# Reading a minibinder interface, mutation by mutation

The target is a winged helix-turn-helix domain-containing protein from an unclassified Alteromonas: MNKRTLPRQEQSTPHSIASSTLRDRQKIVEQLRKTKTNTIYFREKLGLISPAPRIKELRERGFVIATTPINARSQDGRLHRNVAEYCLISEPTTSSGECSKG

The starting design is an 81-residue helical minibinder: QEEEEEEDEEEEEEEDFEQIDYLFDLLSRAIKKNNPELYREFEQEQKKLEKEFEYYGHKDEKQYRIAFRRFIRKFRKKLFQ

Predicted complex (target, then binder):
Amino acid sequence: MNKRTLPRQEQSTPHSIASSTLRDRQKIVEQLRKTKTNTIYFREKLGLISPAPRIKELRERGFVIATTPINARSQDGRLHRNVAEYCLISEPTTSSGECSKG
Amino acid sequence: QEEEEEEDEEEEEEEDFEQIDYLFDLLSRAIKKNNPELYREFEQEQKKLEKEFEYYGHKDEKQYRIAFRRFIRKFRKKLFQ
């Protein structure tokens, strides 16, 4: 006798915070392996509004990542100053590590 | 006399969020190095902030930006006094 089960369409909770931060860290690493990348690119192309907390987590995990302030344009043409640009210097895969390096 | 005209030349209503993201990067490292007790508070509040936006059922970018900016300003003041 359910004229209608309660609307179970809660917003798409991110399934769990832990799994979404893992995915975000993976996206960052994959992108930084290709090229140094700034916050605007992460937001506009990868959907990461704020990569800096994830960068902090990566550093805690042994990634060496440099940050440089740059000027960058967003898609709407606006120039943004002091945008963080991240550069992957080193990954925690040591010489003894088995990795898909590349 | 004439007051200054309205100043529309620099419409930086607020710092760009991307600048705030850069400040997070610097601030988190500075706090961790200089004040471990404050760093615990910093991490706790960051986690609360992220949870609240997911609790609202979507990441409302505007609301997240406002809250994150306040968070950064709060801890910058605490570090620099």
């Amino acid at each position: 006798m359910n004229k209608r089960t309660l609307p179970r369409q809660e917003q798409s909770t991110p399934h769990s915070i832990a799994s979404s931060t893992l995915r975000d860290r993976q996206k960052i690493v994959e992108q930084l392996r290709k090229t140094k990348t700034n916050t605007i690119y992460f937001r506009e192309k990868l959907g990461l509004i704020s990569p800096a907390p994830r960068i902090k987590e990566l550093r805690e995990r042994g990634f060496v990542i440099a940050t440089t302030p740059i000027n960058a344009r967003s898609q709407d043409g606006r120039l943004h100053r002091n945008v963080a640009e991240y550069c992957l210097i080193s990954e925690p895969t040591t010489s003894s590590g088995e990795c898909s390096k590349g | 006399q004439e007051e200054e005209e309205e100043e529309d030349e620099e419409e930086e209503e607020e710092e760009d969020f991307e600048q705030i993201d850069y400040l997070f990067d610097l601030l988190s490292r500075a706090i961790k190095k200089n004040n471990p007790e404050l760093y615990r508070e910093f991490e706790q509040e960051q986690k609360k902030l992220e949870k609240e936006f997911e609790y609202y059922g979507h990441k409302d970018e505007k609301q997240y930006r406002i809250a994150f900016r306040r968070f950064i300003r709060k801890f910058r003041k605490k570090l620099f006094q």

The target site includes helical residues such as T39, R43, A52, P53, R54, K56 and R59, a loop carrying I49 and S50, and strand residues such as T67, P69 and N82.

All structures and effects on binding here are computed, not measured. Each candidate is compared with the template, the best design so far, which is initially the starting design.

## D21Q and E43L

D21Q with E43L is a large predicted loss for binding. In the template, binder D21 hydrogen-bonds to target T39, S50, Y86 and the A52 backbone, while binder E43 forms a salt bridge with target K56. The candidate gives up both negative charges and cannot be placed reliably. Either mutation could be responsible.

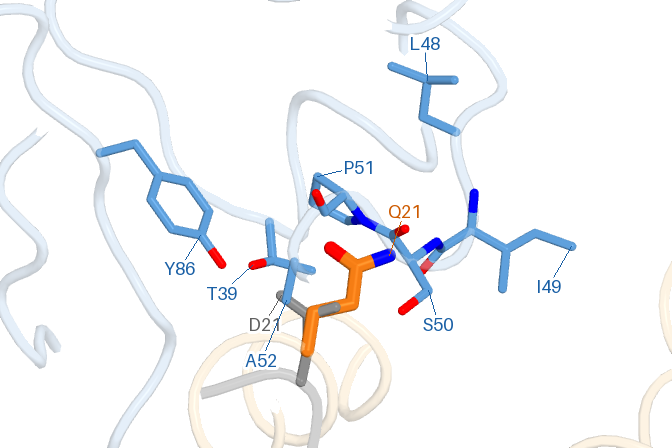
D21Q overlaid on the template's pose near target T39, S50, A52 and Y86, with the old side chain gray, the new one orange and target residues blue. Only one of the repeated predictions is pictured each time, with dashes for its possible hydrogen bonds; some don't hold up in repeat predictions, and the text doesn't count them.

## D16A and R65P

In a word, the prediction for D16A with R65P is neutral. Alanine gives up a hydrogen bond to target H80, and proline removes a positive charge near target R43. Either both matter little or their effects cancel.

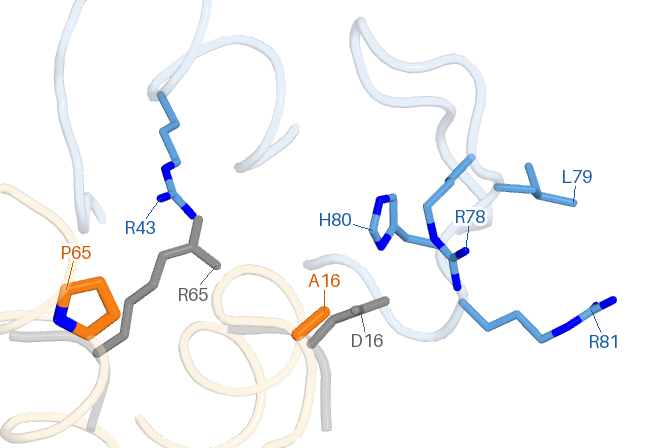
D16A and R65P, with target R43 and H80.

## D21A and F24L

Honestly, the D21A/F24L mutant looks like a big step backward in the prediction. Alanine cannot make the side-chain hydrogen bonds of binder D21, and leucine replaces a ring lying against target A52, P53 and K56. No dependable binding position emerges.

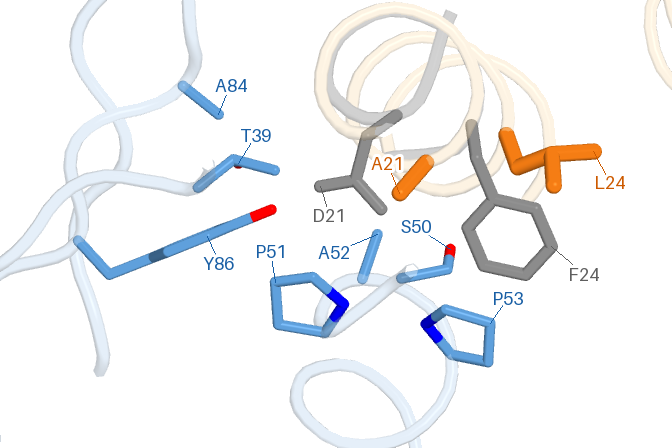
D21A and F24L overlaid on the template's pose, near target T39, S50, A52 and P53.

## E61W and R65H

With E61W and R65H, predicted affinity stays about where it was. Tryptophan touches target I49 as glutamate did, so extra bulk seems to buy little. Histidine avoids the like-charge pairing with target R43 but finds no lasting contact.

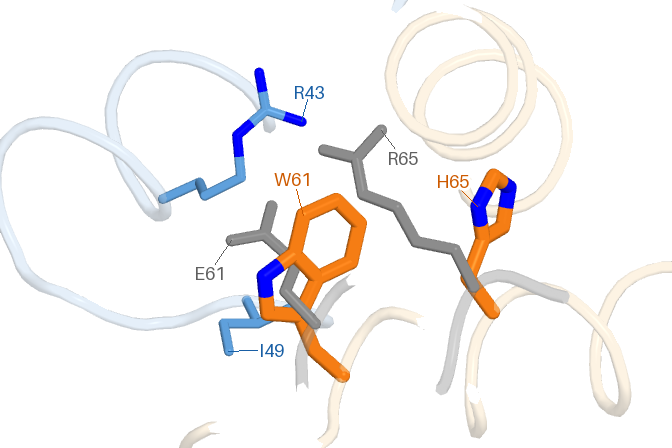
E61W and R65H, with target R43 and I49.

## F24Y and R65L

F24Y with R65L is a predicted gain for binding. Tyrosine keeps the ring against target A52, P53 and K56. Leucine replaces the positive charge near target R43 and grazes R43, I49 and S50. Elsewhere, binder E18 trades contact with target T39 for H80, and binder F17 leaves target I49 and S50.

Relieved repulsion may help, but the earlier replacements of R65 brought no net gain, and neither mutation is tested alone. This candidate becomes the template.

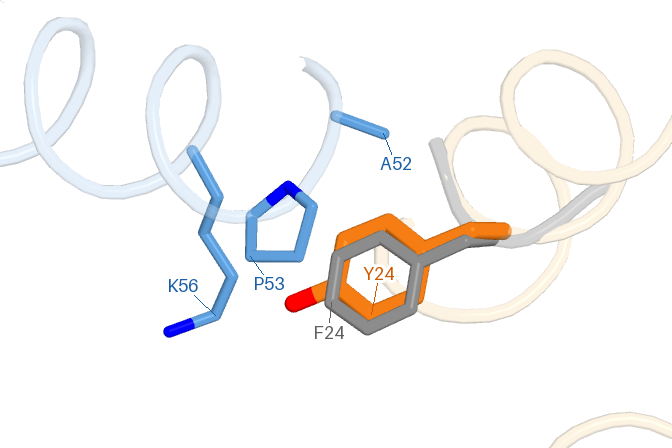
F24Y, with target A52, P53 and K56.

## Y24R and Q46N

Summed up, Y24R with Q46N is predicted to be far worse. Binder Y24 and Q46 both rest against target P53, and the candidate has no trustworthy placement. Arginine would bring positive charge near target K56, while the shorter asparagine may not reach P53.

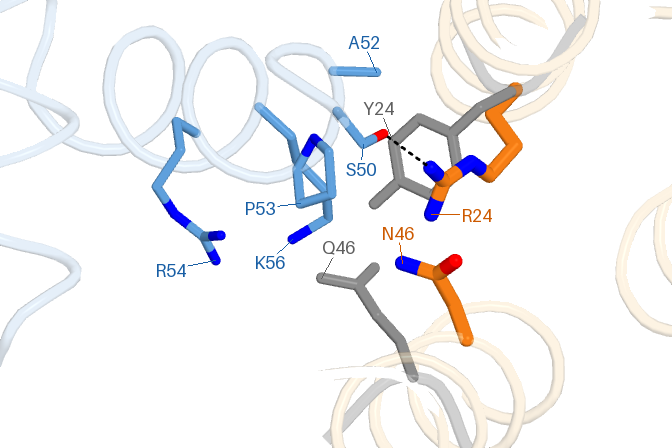
Y24R and Q46N, with target A52, P53, R54 and K56.

## E50M and E61T

The E50M/E61T mutant looks like a major step backward in the model. Methionine only brushes target R54, where glutamate made a salt bridge. Threonine still touches target I49, so the lost charge pair is the likelier cause.

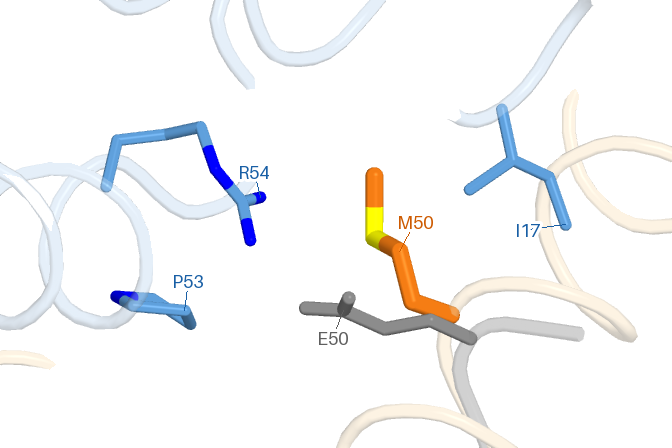
E50M, with target I17, P53 and R54.

## E50D and F68N

With E50D and F68N, predicted affinity falls sharply. The binder shifts: D50 loses target R54 and merely skims R81, while N68 hydrogen-bonds to target N82 in place of the ring's contact with P53. Binder D25 also loses its hydrogen bond to target T67. Aspartate may be too short, although losing the ring could also explain the shift.

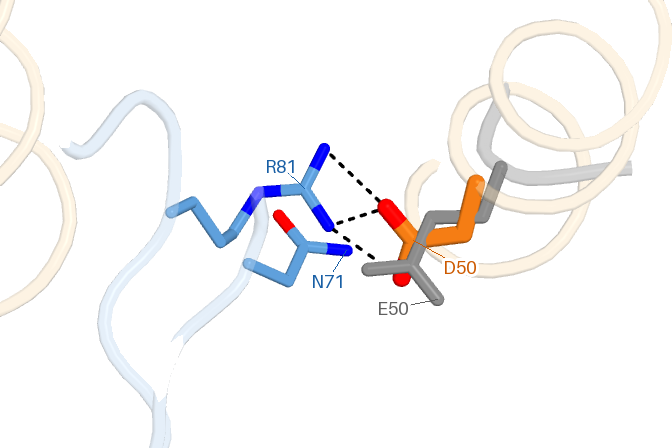
E50D, with the old binder overlaid on the new pose, near target N71 and R81.

## Q19Y and Y64F

Q19Y with Y64F is a predicted loss for binding. Binder position 19 still touches target N82, and position 64 keeps target I49 while adding S50. These contacts do not explain the decline.

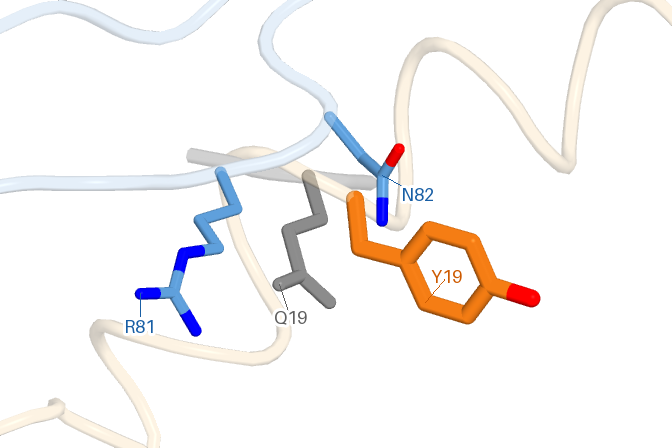
Q19Y, with target R81 and N82.

## E14D and Y22F

The one-word forecast for E14D with Y22F is neutral. Binder D14 gains a salt bridge to target R78. Phenylalanine loses target N82 but stays against T67, P69 and A84, suggesting that the ring matters more than its hydroxyl.

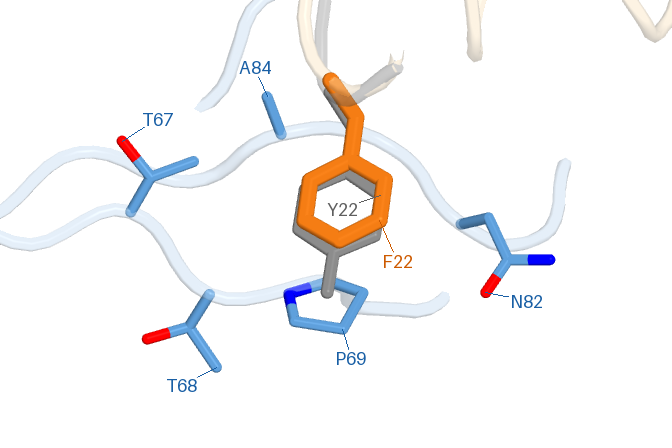
Y22F, with target T67, P69, N82 and A84.

## D25Q and E54L

Frankly, the modelled D25Q/E54L mutant looks like a severe setback. In the template, binder D25 pairs with target R59 and hydrogen-bonds to T67, while binder E54 hydrogen-bonds to the backbone of target I17. Glutamine lacks the charge and leucine the polar tip, and the candidate finds no reliable position.

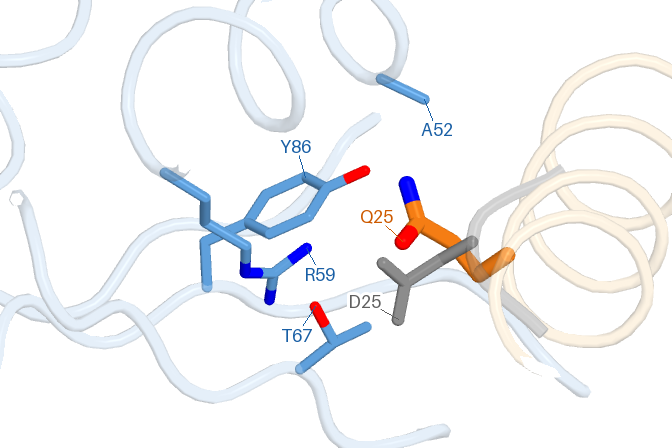
D25Q overlaid on the template's pose, near target R59 and T67.

## Y24H and L65W

With Y24H and L65W, expected affinity falls. Histidine keeps target A52 and K56 but loses P53, while tryptophan settles against target I49. The smaller, more polar ring may cover this patch less well, though the tryptophan could share the blame.

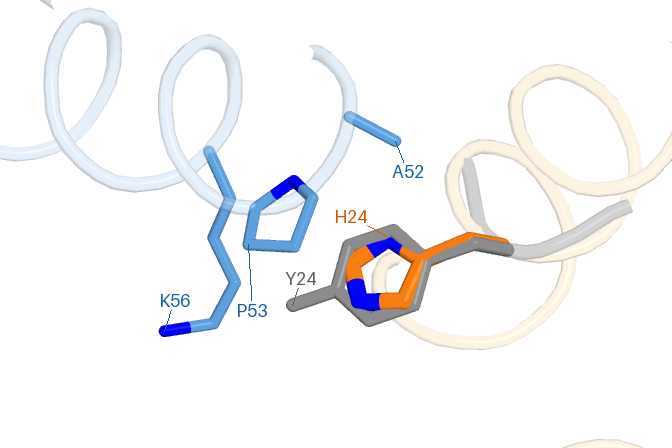
Y24H, with target A52, P53 and K56.

## E13M and R29L

E13M with R29L is predicted to be binding-neutral. Binder position 13 has no persistent target contact in either form. Leucine removes a positive charge near target R59 without adding a contact, so that repulsion seems to cost little.

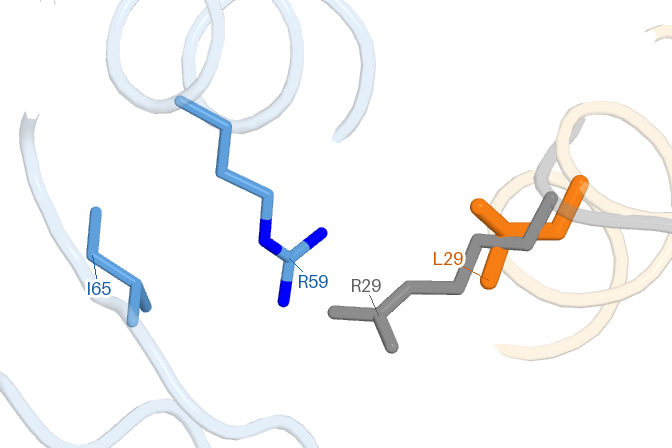
R29L, with target R59 and I65.

## I20L and F71M

If I had to sum up the prediction for I20L with F71M in a word, it would be better. Neither position holds a steady contact with the target, before or after. A change in how the binder's own helices fit together is plausible, but the contacts do not show it. This candidate becomes the template.

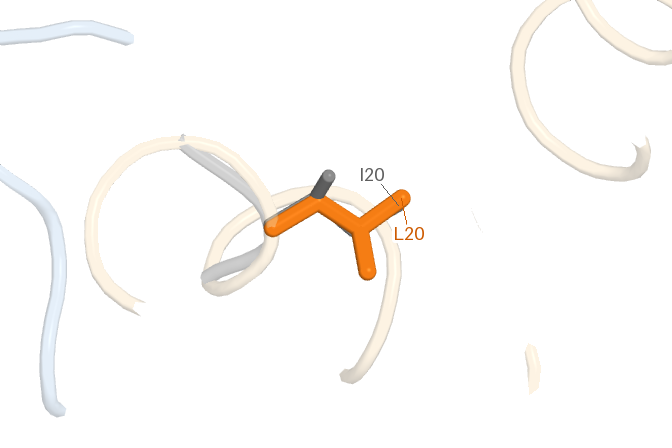
I20L, with no target residue close enough to be drawn.

## E50Q and K51L

The E50Q/K51L mutant looks like a step backward in the prediction. Glutamine turns the salt bridge with target R54 into a hydrogen bond, and binder Q46 also bonds to that arginine. Leucine keeps the contact with target I17. A neutral polar group may only partly replace the charge.

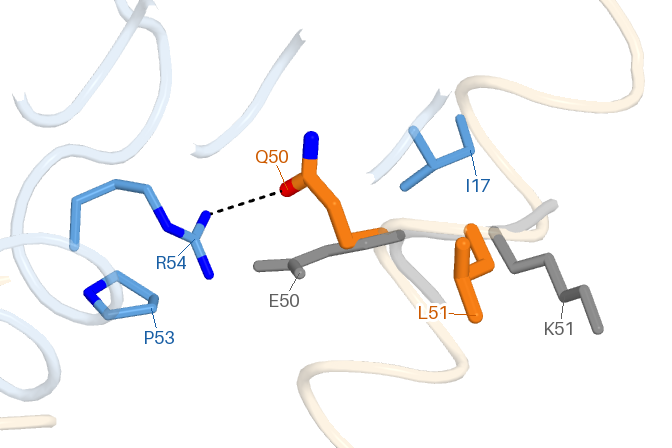
E50Q and K51L, with target I17, P53 and R54.

## Q19S and E61P

With Q19S and E61P, computed affinity holds about steady. Serine loses the hydrogen bond to the backbone of target R81 but still touches N82, and proline maintains contact with target I49. That hydrogen bond appears dispensable.

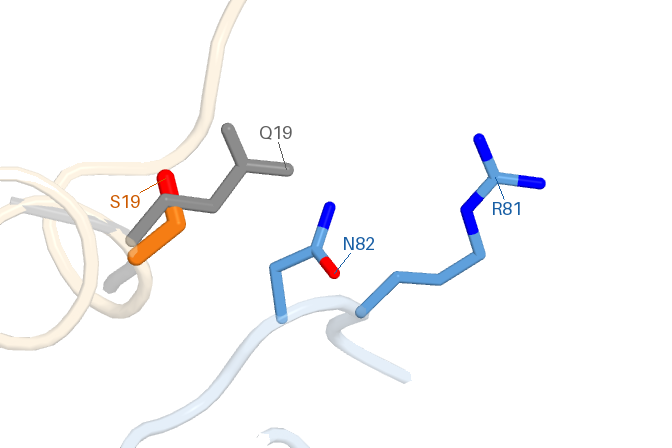
Q19S, with target R81 and N82.

## Y24L and E50L

Y24L with E50L is a heavy predicted loss for binding. It removes both the ring against target A52, P53 and K56 and the salt bridge to target R54, leaving no credible placement. Greasy side chains alone seem not to satisfy this part of the site.

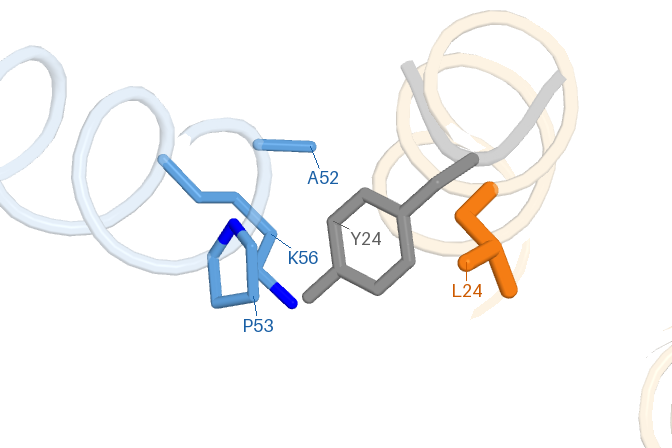
Y24L, with target A52, P53 and K56.

## E15H and D21S

In short, E15H with D21S is predicted to be much worse. Binder E15 only grazes target H80, whereas D21 nestles among target T39, S50, P51 and A52, hydrogen-bonding to S50 and the A52 backbone. The candidate cannot be positioned with confidence, and the loss of aspartate is the likelier reason.

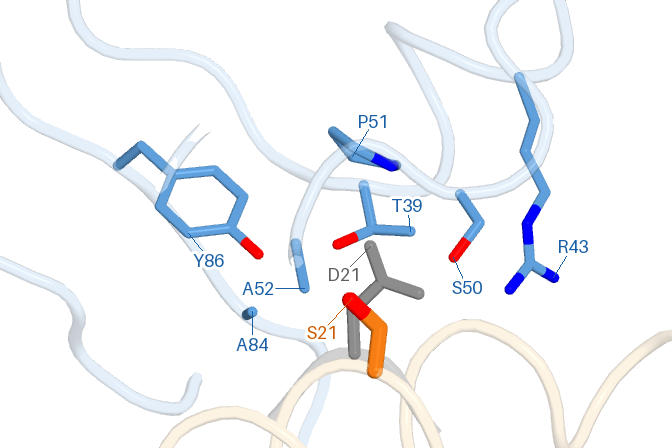
D21S overlaid on the template's pose, near target T39, S50, P51 and A52.

## What this target wants

The best design carries I20L, F24Y, R65L and F71M, and is predicted to bind far better than the start, with a confidently modelled interface: QEEEEEEDEEEEEEEDFEQLDYLYDLLSRAIKKNNPELYREFEQEQKKLEKEFEYYGHKDEKQYLIAFRRMIRKFRKKLFQ

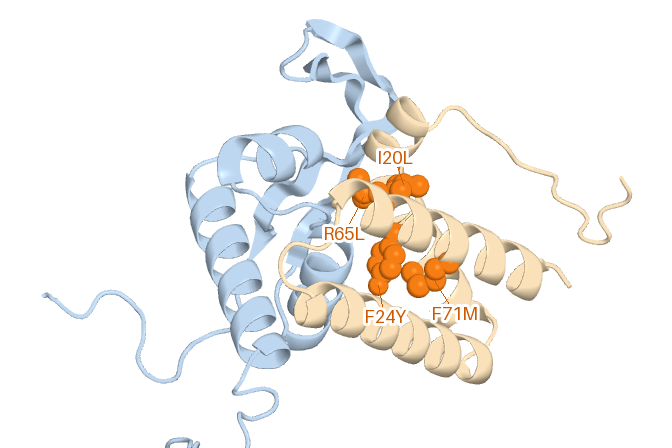
The final complex, with the target pale blue, the binder pale orange and side chains that differ from the start as orange spheres.

Because the mutations come in pairs, the lessons for single positions are inferences. The predictions favor aspartate at binder position 21, against target S50 and A52, and glutamate at 50, reaching target R54. Every candidate replacing either fares worse. With less evidence, they favor keeping binder D25 for target R59 and T67, and binder E43 for target K56.

They also favor aromatic rings: tyrosine or phenylalanine at binder position 22, over target T67, P69 and A84, and tyrosine at 24, over target A52, P53 and K56. Binder F68, against target P53, is probably worth keeping. Leucine at 65 arrives together with Y24, and the pair L20 and M71 helps without steady target contact.

Binder positions 13, 14, 16, 29 and 61 appear tolerant. The changes to avoid are neutralizing the acids at 21, 25, 43 and 50, shortening E50, and putting leucine, arginine or histidine at 24.